The target is an AsnC family transcriptional regulator from Actinomycetota: MIKAYILVQTEVGAAGQVTETVRSLPGVRSAEIVAGPYDAIVVAEAPTVQSLGREVIAAVQEVPRITRTTTCTVVEF

The starting binder is an antibody Fv: VH: QVQLVQSGAEVKKPGSSVKVSCKASGYGFKTYAIHWVRQAPGQGLEWMGEILPAIDRTDYNQRFKGRVTITADESTSTAYMELSSLRSEDTAVYYCARGSEETPHALAIWGQGTLVTVSS VL: DIVMTQTPLSLSVTPGQPASISCRSSQSLEAVDGISQLHWYLQKPGQSPQLLIYEASKRASGVPDRFSGSGSGTDFTLKISRVEAEDVGVYYCMQSLSYPITFGQGTKLEIK

Here is the predicted structure of the unmutated complex.
């Protein structure tokens, strides 16, 4: 399994609803409201880099009231 | 407080289709996946597929490829499962189920089940 | 597909005695956060399934504490410390780690 952090920006006041919806998505392990340049941090998993992009990230980006996402895939050396 | 209420039992002929409804009451229709699970008489549970209504995302068990269609109507908080090209082995109780806030990916909430009988 | 194998398939228990049901998966059910995506259900006669244990060891709301779940990776156990008459039915394990979602074949619990 590949692990990723998805950094999410939302419309003002939307972080609660967004994180609730995102938690229900396949491949999402957690979604937490945070303070800072982003409004939520999402922990995601997928079997491959391809399925991470096509299935998990795409599904997150479809959630209403998200304005931006930035994905950080976990690497191991 | 969250309830799933399904449509009534149906008797169908081989080759026809059936569409089972699952009406949700309470919070969270759009944000929780609605799953469909069937159980043939005296048999175990078999997952058929799911829909997440907020983004109209469906996932199907490939065993039913081309025969199952899952949809949702947000205005009525109702999910539907349609199974086409019915065979006698499709005789089963069909359940809808969903997660909860505490357990989004476990099936915490179940409908009462809908018996579909396929006979000639 | 992840194959879920339950043992035993049938179990007959004297009231008040413990019961133990095993579930083994063909692949690890551990997600990237370390939490196993293994859930237990009870289907009482004539009823819909009900969730007992989620994420291997967490009891669902309203479930008596005589039910406990343990295990990780590929091997999981449901235990009932003291079986009561209301515990009769079929127990299923289910994995939610990968599609398709799959169930074990069921373990029927009966009272002697």
């Amino acid at each position: 399994m590949i692990k990723a952090y998805i950094l999410v920006q939302t419309e003002v006041g939307a972080a609660g609803q967004v994180t609730e919806t995102v938690r229900s998505l396949p491949g999402v392990r957690s979604a937490e409201i945070v303070a800072g340049p982003y409004d939520a941090i999402v922990v995601a998993e997928a079997p491959t880099v391809q399925s991470l992009g096509r299935e998990v990230i795409a599904a997150v980006q479809e959630v209403p009231r998200i304005t931006r996402t930035t994905t950080c895939t976990v690497v191991e050396f | 407080q969250v309830q799933l209420v399904q449509s009534g039992a149906e008797v169908k002929k081989p080759g026809s289709s059936v569409k089972v409804s699952c009406k949700a009451s309470g919070y969270g229709f759009k944000t929780y996946a609605i799953h469909w699970v069937r159980q043939a008489p005296g048999q175990g549970l078999e997952w058929m597929g799911e829909i997440l209504p907020a983004i109209d995302r469906t996932d199907y068990n490939q065993r039913f490829k081309g025969r199952v269609t899952i949809t949702a109507d947000e205005s009525t908080s109702t999910a539907y499962m349609e199974l086409s090209s019915l065979r006698s082995e499709d005789t089963a109780v069909y359940y809808c189920a969903r997660g909860s806030e505490e357990t989004p990916h476990a099936l915490a909430i179940w409908g009462q089940g809908t018996l579909v009988t396929v006979s000639s | 597909d992840i194959v879920m194998t339950q043992t035993p398939l049938s179990l007959s228990v004297t009231p008040g005695q413990p019961a133990s049901i095993s579930c083994r998966s063909s692949q690890s059910l551990e997600a990237v956060d370390g939490i196993s995506q293994l859930h237990w259900y009870l289907q009482k006669p004539g009823q819909s399934p009900q969730l007992l244990i989620y994420e291997a060891s967490k009891r669902a709301s309203g479930v008596p504490d005589r039910f406990s779940g343990s295990g990780s990776g590929t091997d999981f156990t449901l235990k009932i410390s003291r079986v009561e008459a209301e515990d009769v039915g079929v127990y299923y394990c289910m994995q939610s780690l990968s599609y398709p979602i799959t169930f074990g074949q069921g373990t029927k619990l009966e009272i002697k």

The site spans a helix bearing target Glu20 to Ser24, the loop through Leu25 and Pro26, a helical patch around Ala59, and strand residues Lys3, Arg29 and Glu45. VH covers the helices, while VL meets the strands and Pro26. Binder residues are marked VH or VL and numbered sequentially along each chain; unmarked residues belong to the target. All structures and outcomes are computational predictions, assessed at the interface rather than measured. Each step is compared with the parent sequence, the best design up to that point.

In step 1, VL Val32→Trp + VL Ile35→Asp is predicted to bind worse. In CDR-L1, VL Val32 lies against Lys3 and Glu45 and hydrogen-bonds to Glu45 through its backbone, while VL Ile35 only grazes Arg29. The variant cannot be placed reliably, so its contacts are unknown.

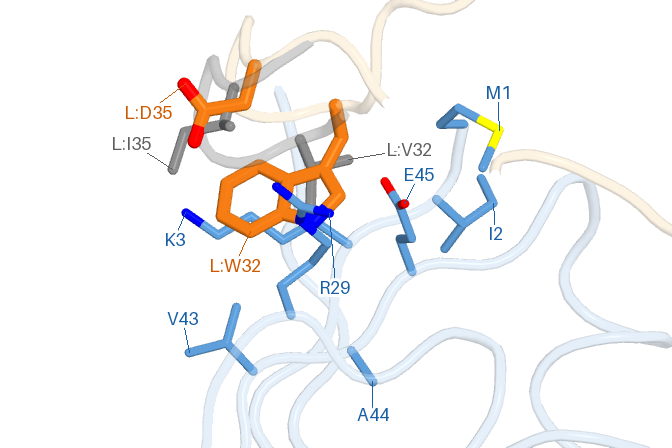
VL Val32→Trp + VL Ile35→Asp near Lys3, Arg29 and Glu45, with old side chains gray, new ones orange and target residues blue. Throughout, dashed lines are the polar contacts of just the one model drawn; the text goes by what most predictions agree on, which may be fewer bonds.

Step 2, VL Val32→Trp alone, is disfavored by the calculation. Tryptophan by itself leaves the binding mode uncertain, probably because its indole is too bulky for the space beside Lys3 and Glu45.

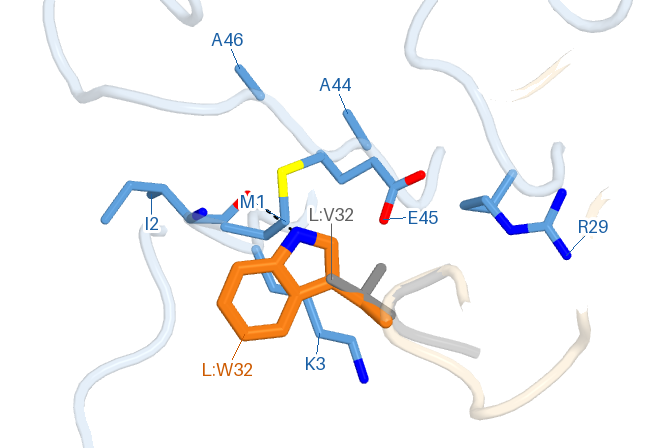
VL Val32→Trp near Met1, Lys3 and Glu45.

In step 3, VL Val32→Ser + VL Gln37→Leu is less likely to bind, by the model. No dependable complex emerges. Serine offers less nonpolar surface than valine, and leucine removes a CDR-L1 amide that rests against Arg29; either loss could matter.

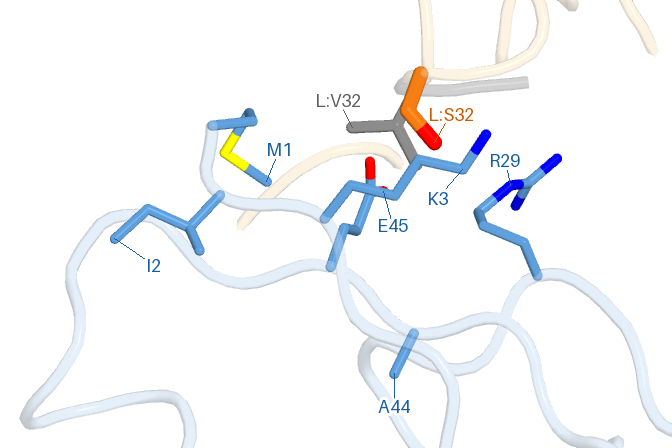
VL Val32→Ser overlaid on the parent complex near Lys3 and Glu45.

Step 4, VH Tyr32→Thr + VL Val32→Glu, is predicted to bind worse. Threonine is probably too short to reproduce the CDR-H1 tyrosine's hydrogen bond to Glu20, and glutamate would bring a like charge toward Glu45. Both explanations are inferences, as the variant's placement is uncertain.

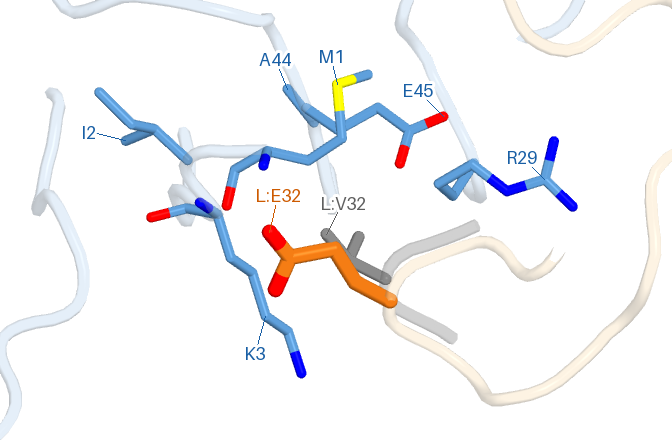
VL Val32→Glu overlaid on the parent complex near Lys3 and Glu45.

In step 5, VH His105→Gln + VL Asp33→Gln is disfavored by the calculation. VH His105 in CDR-H3 hydrogen-bonds to the backbone of Arg23 and Val28, and VL Asp33 in CDR-L1 forms a salt bridge with Arg29. Neutral glutamine cannot preserve that charge pair, but the variant has no trustworthy structure and neither mutation is isolated.

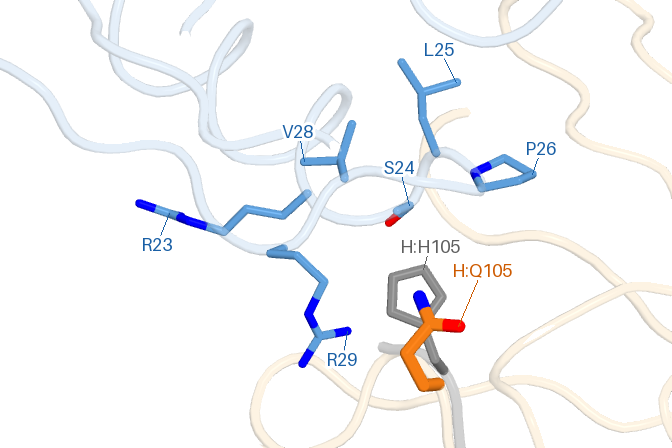
VH His105→Gln overlaid on the parent complex near Arg23, Ser24 and Val28.

Step 6, VH Lys30→Glu + VL Leu97→His, is predicted to bind far better, and both mutations enter the parent sequence. In CDR-L3, leucine only brushes Glu45, whereas histidine settles against Met1. VH position 30, in CDR-H1, has no consistent target contact before or after. The Met1 contact may contribute, but the gain belongs to the pair.

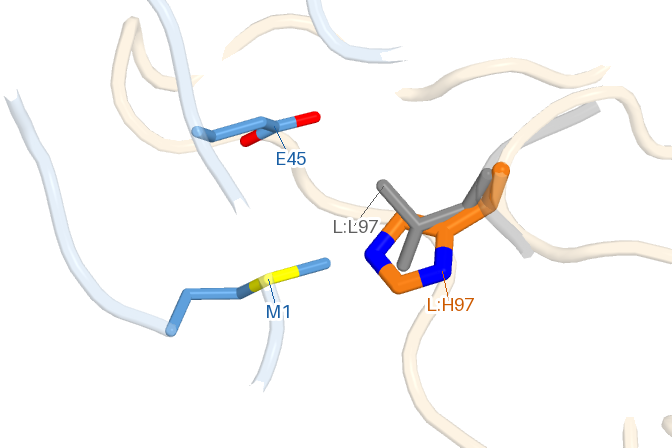
VL Leu97→His with Met1 and Glu45.

In step 7, VH Ile55→Asp + VL Tyr99→Leu is far less likely to bind, by the model. VH Ile55 in CDR-H2 sits on Ala59, Glu62 and Val63, a partly nonpolar, partly acidic patch that should suit aspartate poorly. The CDR-L3 mutation also takes an aromatic ring away from Pro26. The new contacts cannot be assigned.

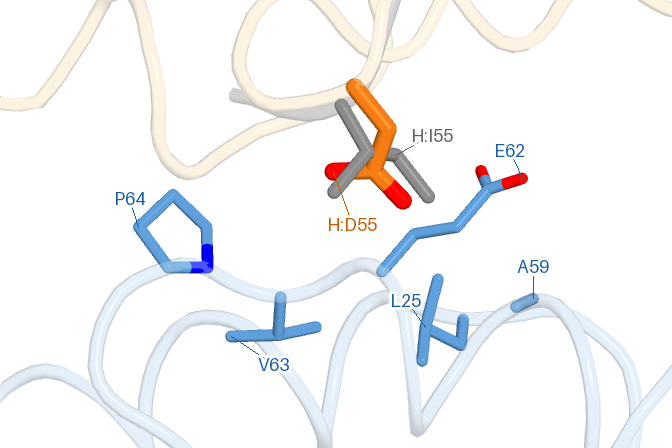
VH Ile55→Asp overlaid on the parent complex near Ala59, Glu62 and Val63.

Step 8, VH Tyr32→Glu, is strongly disfavored by the calculation. The tyrosine leans on Glu20 and hydrogen-bonds to it. Glutamate plausibly replaces that pairing with repulsion, although no reliable structure confirms this.

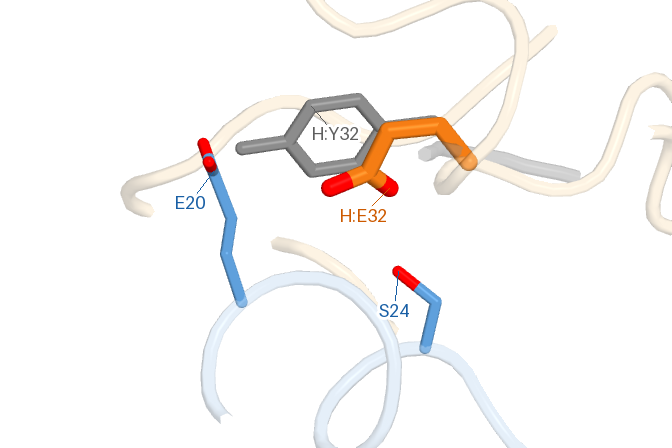
VH Tyr32→Glu overlaid on the parent complex near Glu20 and Ser24.

In step 9, VL Val32→Ser + VL Ile35→Trp is predicted to bind far worse. The binding mode is unresolved. Serine may give up valine's fit against Lys3 and Glu45, and tryptophan may crowd Arg29, but their effects cannot be separated.

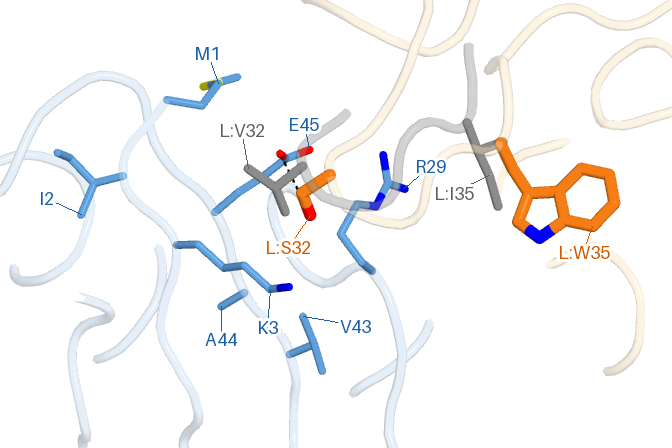
VL Val32→Ser + VL Ile35→Trp near Lys3, Arg29 and Glu45.

Step 10, VH Gly28→Asn + VH Glu101→Gly, is favored by the calculation and becomes the parent sequence. The CDR-H3 glutamate lies close to Glu20, so glycine, which just reaches Arg23, probably relieves charge repulsion. The CDR-H1 asparagine adds a marginal contact with Gln17, while VH Thr31 loses its packing against Thr21. Neither mutation is tested alone.

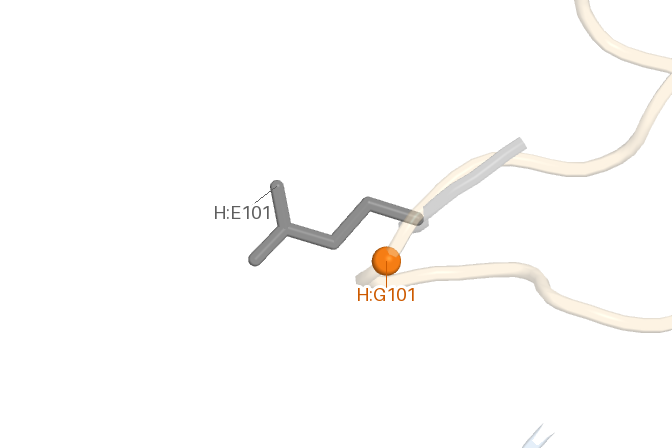
VH Glu101→Gly, with no target residue near enough to be drawn.

In step 11, VH Arg57→Trp is far less likely to bind, by the model. This CDR-H2 arginine, which hydrogen-bonds to the Glu55 backbone in the starting design, now rests against Pro26. Tryptophan yields no credible placement, suggesting that a flexible, positive side chain fits here better than a rigid ring.

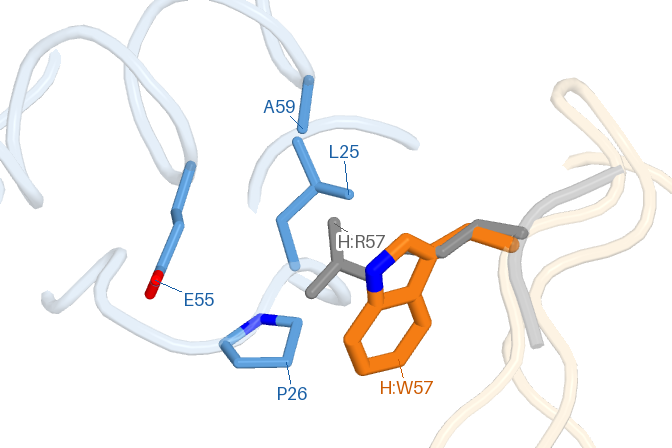
VH Arg57→Trp near Pro26, Glu55 and Ala59.

Step 12, VH Thr31→Met + VL Ile35→Phe, is predicted to bind far worse. In CDR-H1, methionine keeps threonine's Glu20 contact and backbone hydrogen bond to Ser24, while the phenylalanine finds no lasting partner. Losses elsewhere may explain the result: VH Leu52 leaves Ser24, VL Val32 leaves Met1, and the salt bridge from VL Asp33 to Arg29 breaks.

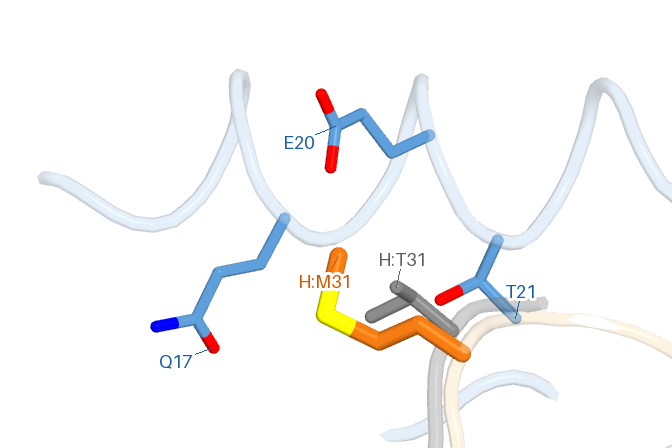
VH Thr31→Met near Gln17, Glu20 and Thr21.

In step 13, VH Tyr32→Leu + VH Leu52→Tyr is disfavored by the calculation. VH Tyr32 only skims Glu20 and Ser24 in this parent, and its replacement skims Ser24 alone. The larger CDR-H2 side chain shifts from Ser24 and Leu25 to Leu25 and Pro26. VH Pro104 gains contact with Ser24, but VH His105 loses a hydrogen bond to the Leu25 backbone, apparently a poor exchange.

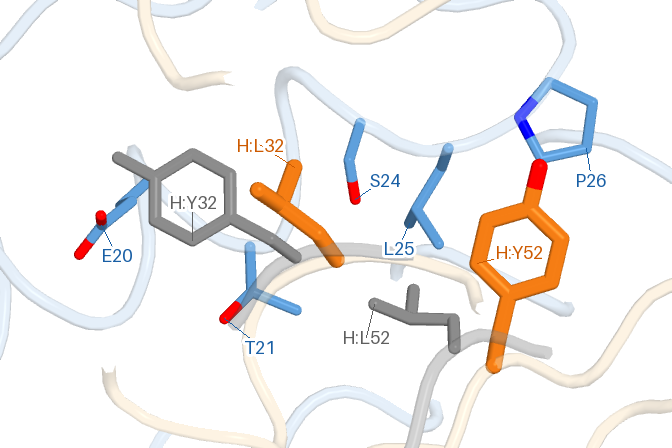
VH Tyr32→Leu + VH Leu52→Tyr near Glu20, Ser24, Leu25 and Pro26.

Step 14, VH Thr31→Gln, is predicted to bind far worse. The backbone hydrogen bond to Ser24 survives, but the side chain moves from Glu20 to Gln17, and VH His105 again loses its bond to Leu25. Together with the methionine variant, this suggests that a long side chain here disturbs other parts of the interface.

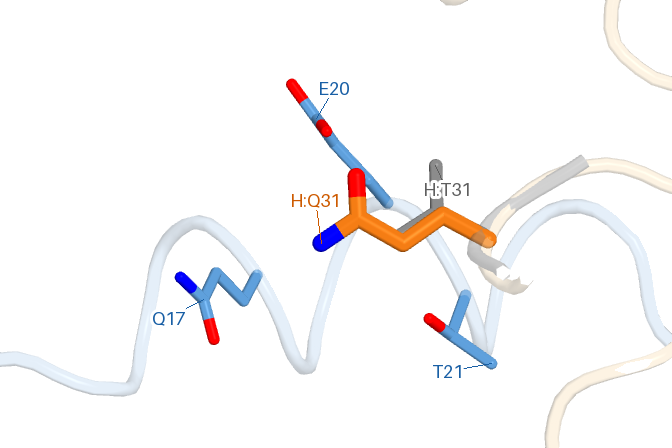
VH Thr31→Gln near Gln17, Glu20 and Thr21.

In step 15, VL Tyr99→Phe is more likely to bind, by the model, and is carried forward. Both rings lie against Pro26, so the contacts do not explain the gain. The hydroxyl may simply be costly to bury beside a nonpolar proline.

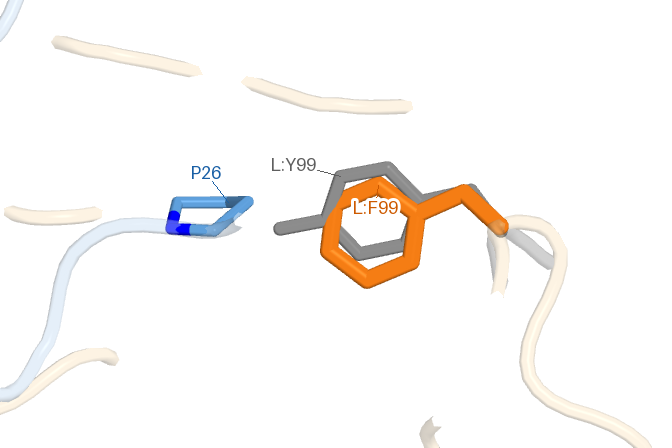
VL Tyr99→Phe with Pro26.

Step 16, VL Ala31→His, is strongly disfavored by the calculation. This CDR-L1 alanine sits directly against Arg29. The variant's geometry is uncertain, but an imidazole probably needs more room than the methyl group it replaces can provide.

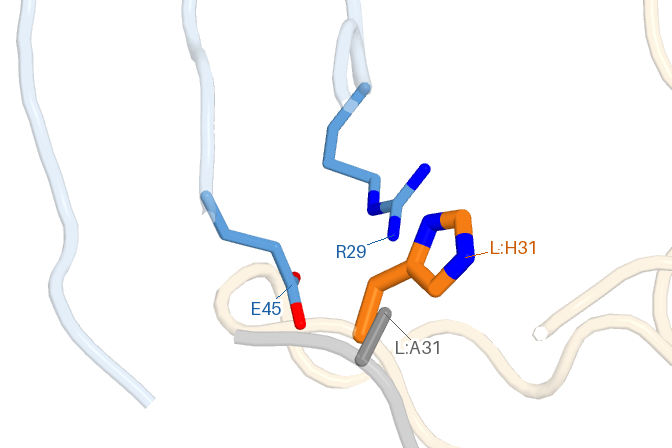
VL Ala31→His near Arg29 and Glu45.

In step 17, VL Ile35→Val is predicted to bind about equally well, and the parent sequence keeps isoleucine. Both residues make only glancing contact with Arg29, so the extra carbon seems to matter little.

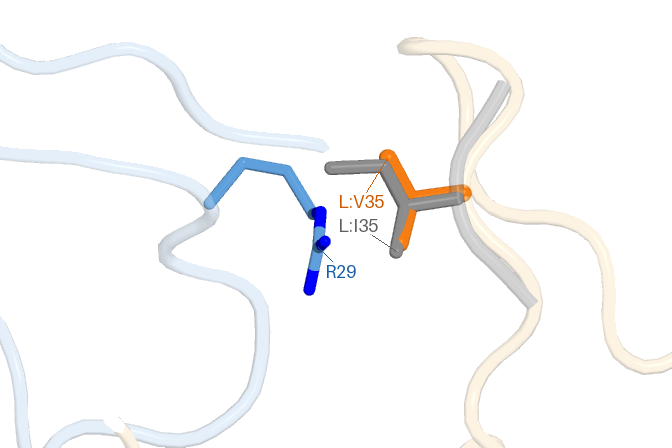
VL Ile35→Val with Arg29.

The best design of the series carries VH Gly28→Asn + VH Lys30→Glu + VH Glu101→Gly + VL Leu97→His + VL Tyr99→Phe. Its interface is modelled with confidence, and it is predicted to bind far better than the start.

Its sequence is: VH: QVQLVQSGAEVKKPGSSVKVSCKASGYNFETYAIHWVRQAPGQGLEWMGEILPAIDRTDYNQRFKGRVTITADESTSTAYMELSSLRSEDTAVYYCARGSGETPHALAIWGQGTLVTVSS VL: DIVMTQTPLSLSVTPGQPASISCRSSQSLEAVDGISQLHWYLQKPGQSPQLLIYEASKRASGVPDRFSGSGSGTDFTLKISRVEAEDVGVYYCMQSHSFPITFGQGTKLEIK

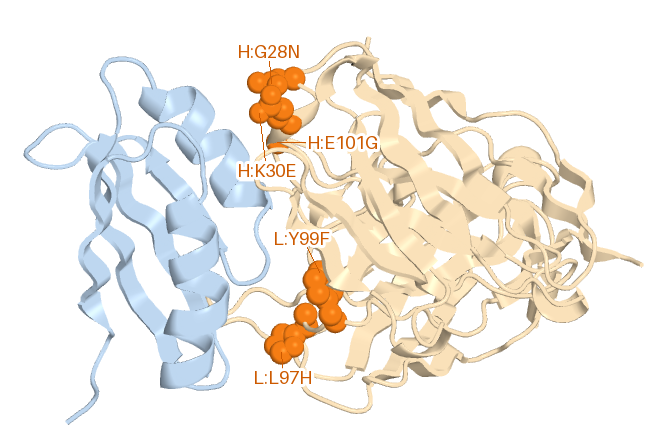
The whole final complex, with the target pale blue, the binder pale orange and side chains that differ from the start as orange spheres.

On the helices and adjoining loop, the predictions favor a compact VH Thr31 against Glu20 and Thr21, VH Tyr32 hydrogen-bonding to Glu20, and a flexible VH Arg57 and nonpolar, aromatic VL Phe99 around Pro26. Aliphatic VH Leu52 and VH Ile55 cover Leu25 and the Ala59 patch, and VH His105 hydrogen-bonds to the Arg23 backbone, although these positions are varied only in pairs.

On the strands, the predictions favor a small VL Ala31 against Arg29 and a modest, nonpolar VL Val32 against Met1, Lys3 and Glu45. Acidic VL Asp33 and polar VL Gln37 complement Arg29, again on evidence from paired mutations. With the same caveat, histidine is preferred at VL 97 and glycine over glutamate at VH 101, alongside VH Glu30 and VH Asn28. The calculation argues against acidic side chains facing Glu20, Glu45 or Glu62, long side chains at VH 31, and bulky rings at VL 31, VL 32 or VH 57.